User: How can a binder cover exposed leucines and tyrosines when acidic side chains lie among them? This site on a bacterial four helix bundle protein poses that problem.

Target: MKNFKELNVWQKSYALCREIYKTTHAFPVEEKYGLSSQMRRAAISIPSNIAEGYGRKTILDYVRCLYIAYGSICELETQILLSGDLNYLNESDKNALLEKLKEVERMLMALIKSLENKKTLNP

Starting minibinder: DESEFAVRKRNLIKTLRRNGRTHASLAKENGAASAERAERYARLIKALPDAKSPEELKAVIRSVYQ

Expert: It must bury nonpolar surface while leaving charges solvated or paired. All structures and outcomes here are computed, without experimental confirmation. Each candidate makes substitutions in the baseline, the best binder so far, and replaces it only if predicted to bind better.

User: Characterise the predicted outcome of H23F+R62L.

Expert: Greatly impaired binding. F23 adds contact with target C74, but L62 loses arginine's salt bridges to target E30 and E31. Either substitution could be responsible.

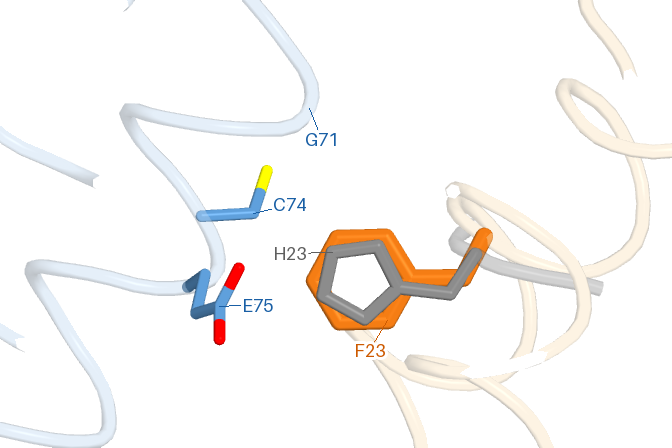
H23F beside target G71, C74 and E75, with the old side chain gray, the new orange and target residues blue. Throughout, dashed lines are the polar contacts of just the one model drawn; the text goes by what most predictions agree on, which may be fewer bonds.

User: Is T22Y+H23N modelled as stronger or weaker than the baseline?

Expert: Much weaker. Y22 hydrogen-bonds to the backbone of target Y67 but leaves C74, while N23 loses histidine's packing against target G71 and E75.

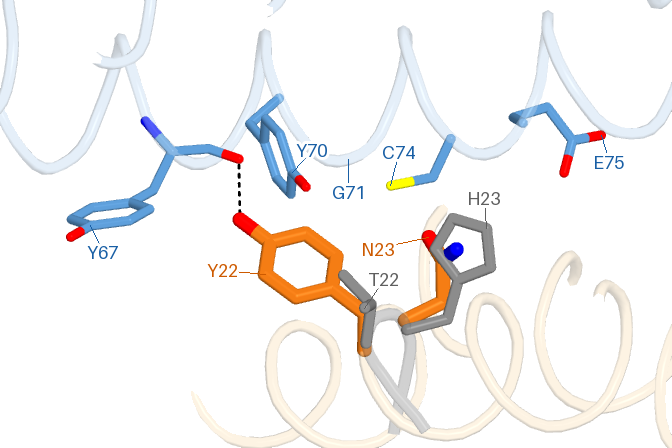
T22Y+H23N near target Y67, Y70, G71, C74 and E75.

User: Does N30F+I61L retain less predicted affinity?

Expert: Yes, far less. Baseline I61 rests on target L82 and L86, while loop residue N30 is peripheral. The candidate has no reliable placement, so contacts cannot explain the loss.

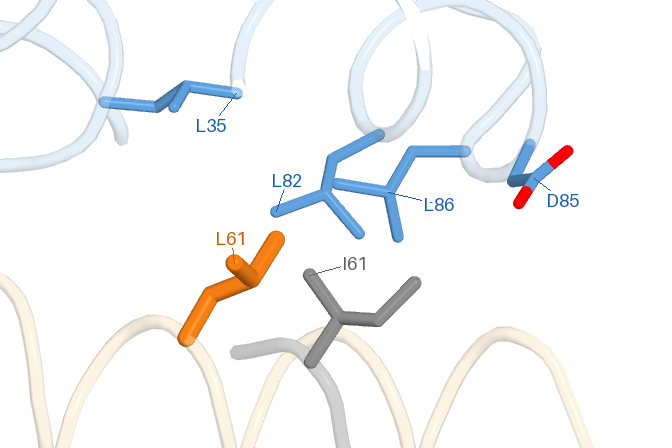
I61L near target L35, L82, D85 and L86.

User: What is the computed outcome of T15F+R37N?

Expert: Impaired binding. F15 spreads from target L81 onto E77 and T78, and N37 hydrogen-bonds to target E75. Binder R18 and N19 lose their bonds to target E77, perhaps crowded by the ring.

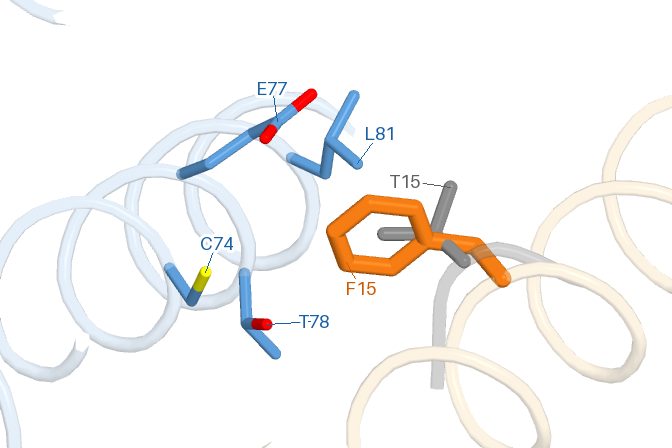
T15F beside target E77, T78 and L81.

User: Is R8Q+L57M predicted to be stronger or weaker?

Expert: Weaker. Neutral Q8 hydrogen-bonds to target D85 but gives up salt bridges to target D85 and E91. M57 only grazes D85, where leucine packs.

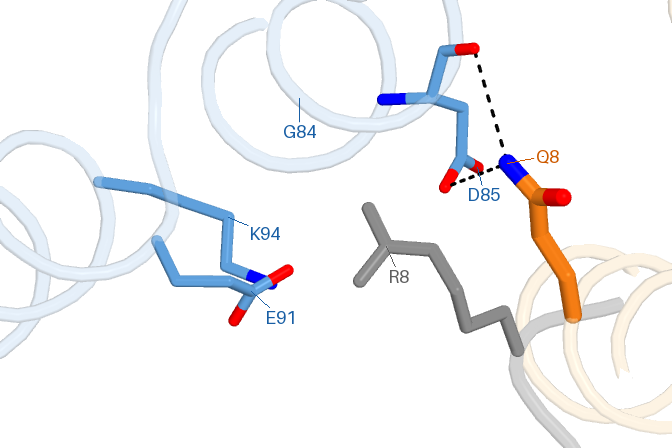
R8Q near target G84, D85, E91 and K94.

User: Does R8G+Y65L hold less modelled affinity?

Expert: Yes, much less, and its position is uncertain. It removes both R8's salt bridges and the third-helix ring that lies against target L35, Q38 and L82.

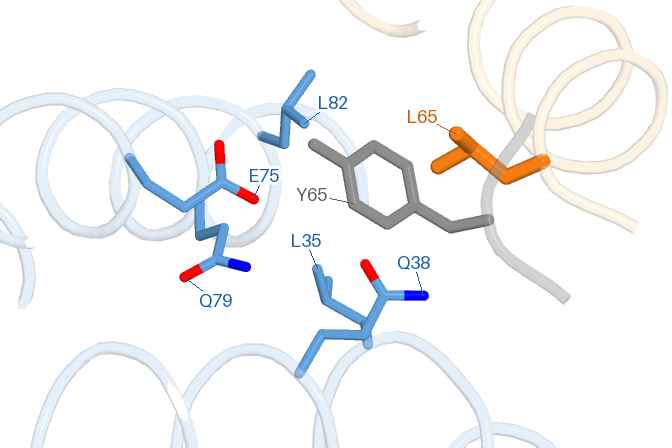
Y65L overlaid on the baseline pose, near target L35, Q38 and L82.

User: Characterise the prediction for L16V+Q66F.

Expert: Greatly impaired binding. Position 16 still just brushes target T78, while terminal F66 gains target Y33 and G34. Binder H23 loses its packing on target E75, but the contacts do not clearly explain so large a drop.

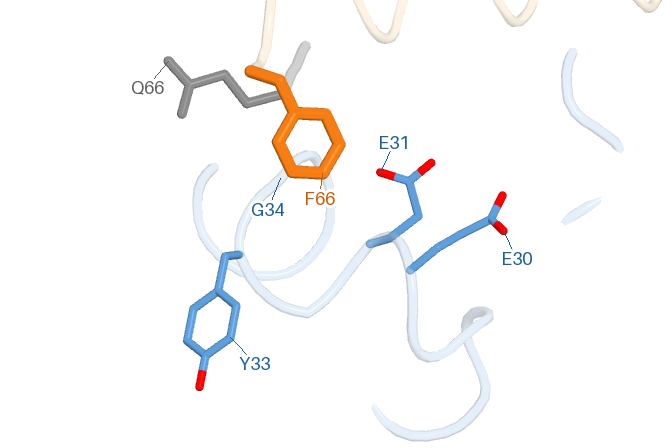
Q66F near target E30, E31, Y33 and G34.

User: Which describes H23E+R37N in the predictions, stronger or weaker?

Expert: Stronger, so both substitutions enter the baseline. First-helix E23 packs against target C74 and E75 and hydrogen-bonds to the E75 backbone, while second-helix N37 also bonds to E75. The gain is hard to explain: two acids now sit together, and binder R40 and Y41 lose polar contacts.

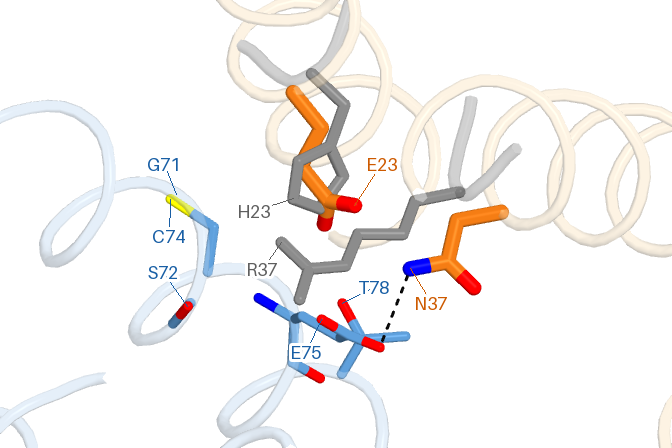
H23E+R37N around target G71, C74, E75 and T78.

User: Does E23M+Y65H retain less predicted affinity than this baseline?

Expert: Yes, far less. M23 loses glutamate's packing and backbone bond. H65 hydrogen-bonds to target Q38 but no longer covers target L35 and L82, possibly leaving nonpolar surface exposed.

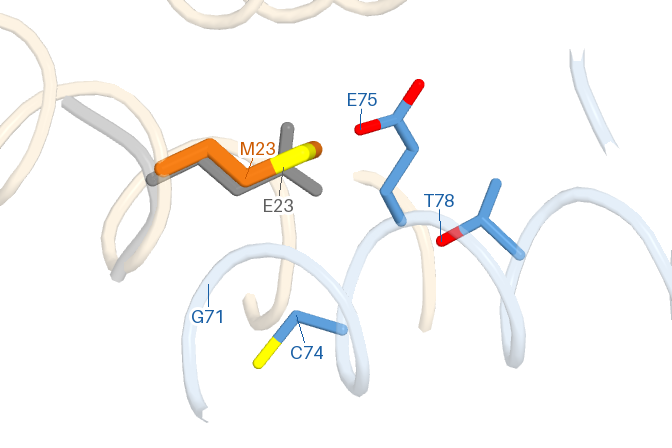
E23M beside target G71, C74 and E75.

User: Describe the modelled outcome of N30I+R62L.

Expert: Greatly impaired binding. I30 reaches target R64 and Y67, and position 62 moves from target L86 to G34, L35 and Q38. The binder shifts, and its N19 loses hydrogen bonds to target C74 and T78.

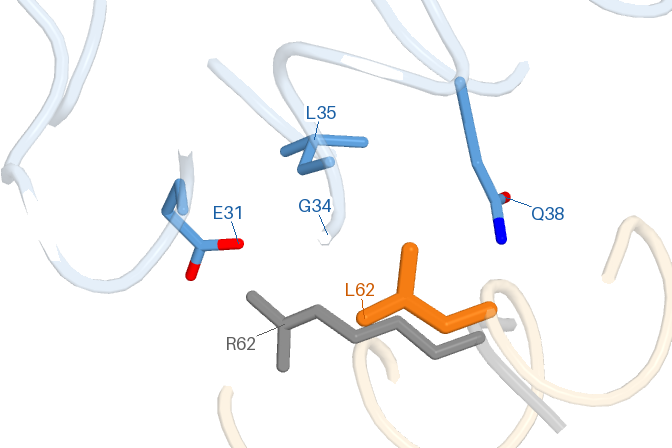
R62L near target G34, L35 and Q38, with the old binder overlaid on the new pose.

User: Should we expect R8G+K58E to bind more strongly or weakly?

Expert: Far more weakly, with no dependable predicted pose. G8 cannot form salt bridges, and E58 replaces a lysine lying against target L86. Losing positive charge may suit this acidic region poorly.

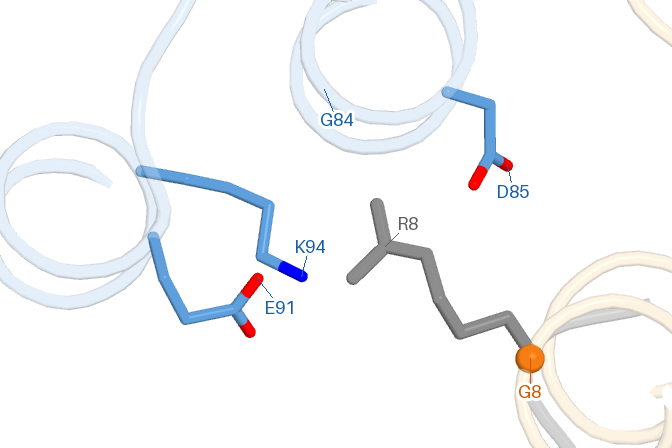
R8G overlaid on the baseline pose, near target D85 and E91.

User: Does N19I+Y65N keep less computed affinity?

Expert: Yes, much less. Baseline N19 hydrogen-bonds to target C74, E77 and T78, which isoleucine's side chain cannot do. The binder docks differently, with I19 on target G34, L35 and Q38, and N65 bonded to the backbone of target L86.

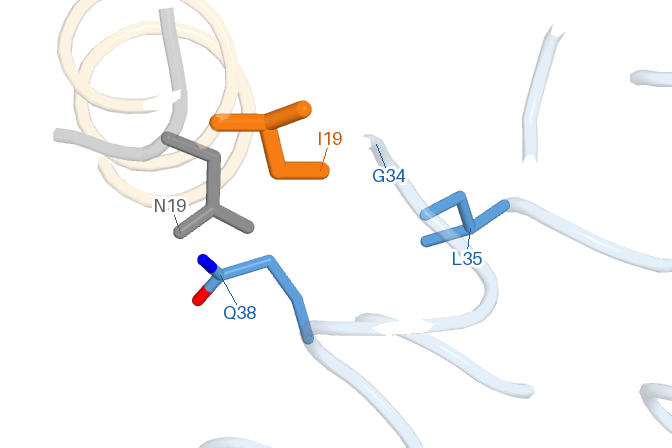
N19I near target G34, L35 and Q38, with the old binder overlaid on the new pose.

User: Characterise the expected outcome of T15I+R62P.

Expert: Greatly impaired binding, without a trustworthy pose. Isoleucine enlarges the side chain facing target L81, and proline, replacing an arginine against target L86, may distort the third helix.

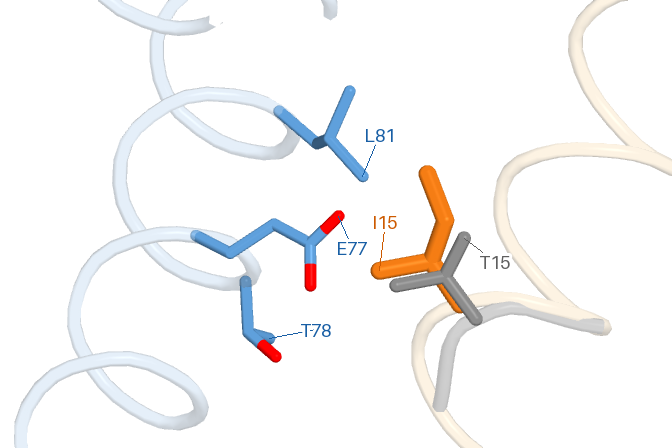
T15I overlaid on the baseline pose, near target E77, T78 and L81.

User: Is L26F+N30D predicted to be stronger or weaker?

Expert: Stronger, and both substitutions carry forward. Where leucine meets only target Y67, F26 meets Y70 too, and binder K28 gains contact with target I68. D30 makes no lasting contact. Aromatic packing is a plausible cause, though neither substitution is tested alone.

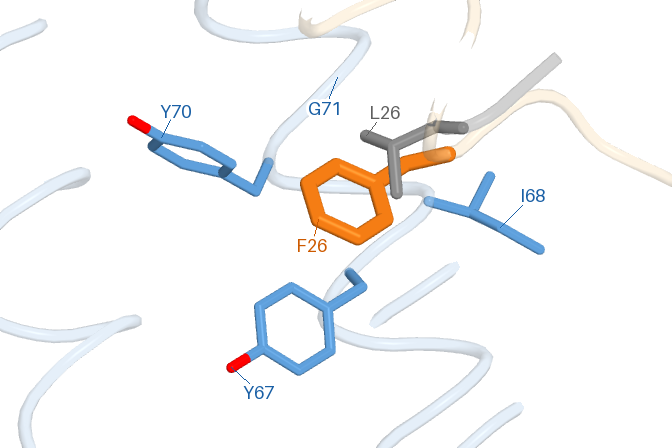
L26F beside target Y67, I68 and Y70.

User: Does T15F+K28E retain less modelled affinity?

Expert: Yes, far less, and no pose is convincing. Baseline K28, in a loop, hydrogen-bonds to target N49 and pairs with target E52, which glutamate would probably repel. F15 also adds bulk beside target L81.

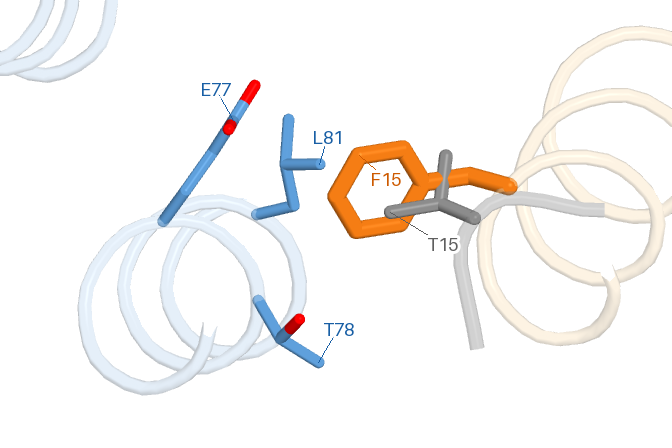
T15F near target E77, T78 and L81.

User: What outcome is predicted for K58I+R62H?

Expert: Greatly impaired binding, with placement unresolved. Baseline K58 lies against target L86, which R62 now merely skims. These modest contacts explain little, though lost positive charge may matter.

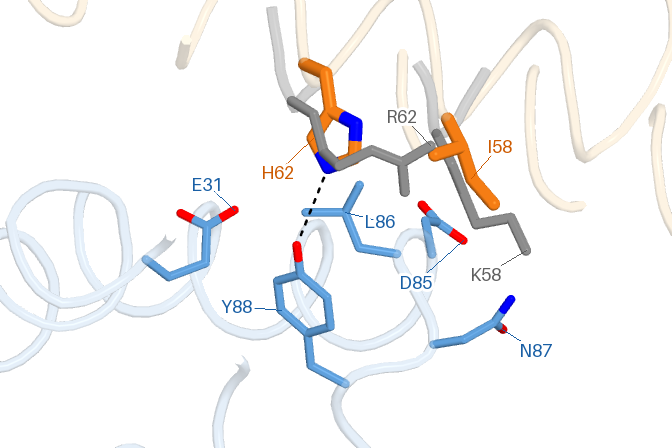
K58I+R62H near target E31, D85, L86 and Y88.

User: Is A27I+Q66M computed to be stronger or weaker?

Expert: Much weaker. Loop residue I27 loses alanine's faint contact with target I68. M66 stays against target E30 but gives up glutamine's packing and hydrogen bond with target E31.

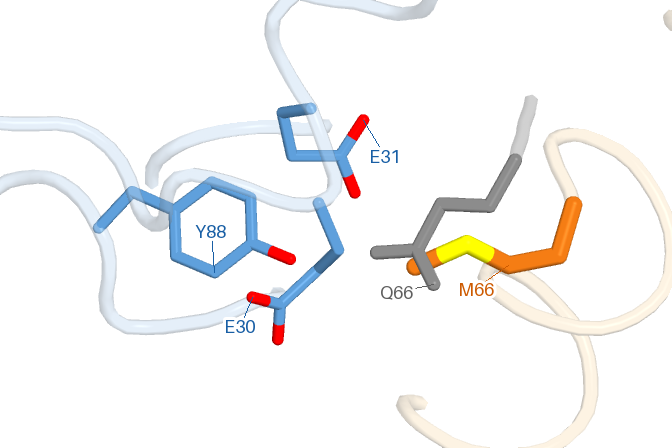
Q66M beside target E30, E31 and Y88.

User: Does F26V+R40E hold less predicted affinity?

Expert: Yes, much less. The smaller V26 contacts target I68 instead of the two tyrosines, and E40 loses arginine's hydrogen bond to target Q38. Binder E23 also loses its packing.

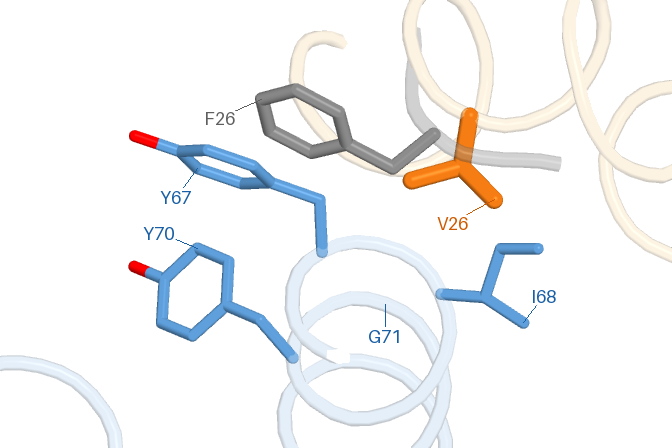
F26V near target Y67, I68 and Y70.

User: Characterise the modelled outcome of N19I+R40P.

Expert: Greatly impaired binding, with no settled arrangement. The side chains that bond to target C74, E77, T78 and Q38 are gone, and proline may disrupt the second helix.

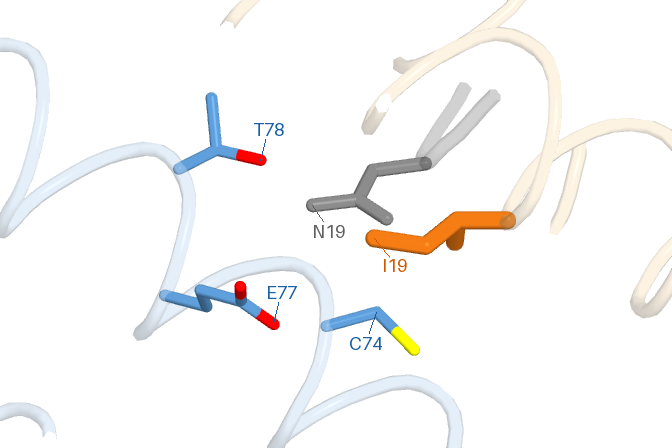
N19I beside target C74, E77 and T78.

User: Which design is best overall?

Expert: The one carrying H23E+L26F+N30D+R37N, predicted to bind far better than the start, with a confidently modelled interface.

Final sequence: DESEFAVRKRNLIKTLRRNGRTEASFAKEDGAASAENAERYARLIKALPDAKSPEELKAVIRSVYQ

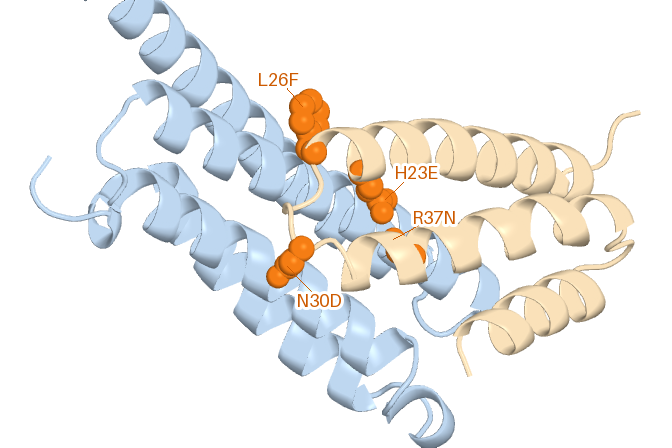
The final complex, with the target pale blue, the binder pale orange and substituted side chains as orange spheres.

User: What does this target want from a binder?

Expert: The predictions favor nonpolar packing bordered by polar partners, though paired substitutions leave individual roles inferred. On the binder's first helix, they favor an aromatic at 26 against target Y67 and Y70, compact threonines at 15 and 22, and N19 bonding to target C74, E77 and T78. Binder E23 and N37 are favored together beside target E75. Hydrophobic L12, L44, I61 and Y65 gather around target L82, with Y65 extending to target L35 and Q38.

At the edges, they favor positive R8 and K28 opposite target D85 and E52, and hydrogen-bonding R40 and Q66 opposite target Q38 and E31. They disfavor candidates that remove these partners, shrink the rings at 26 or 65, enlarge 15, replace K58 or R62, or put proline in a helix.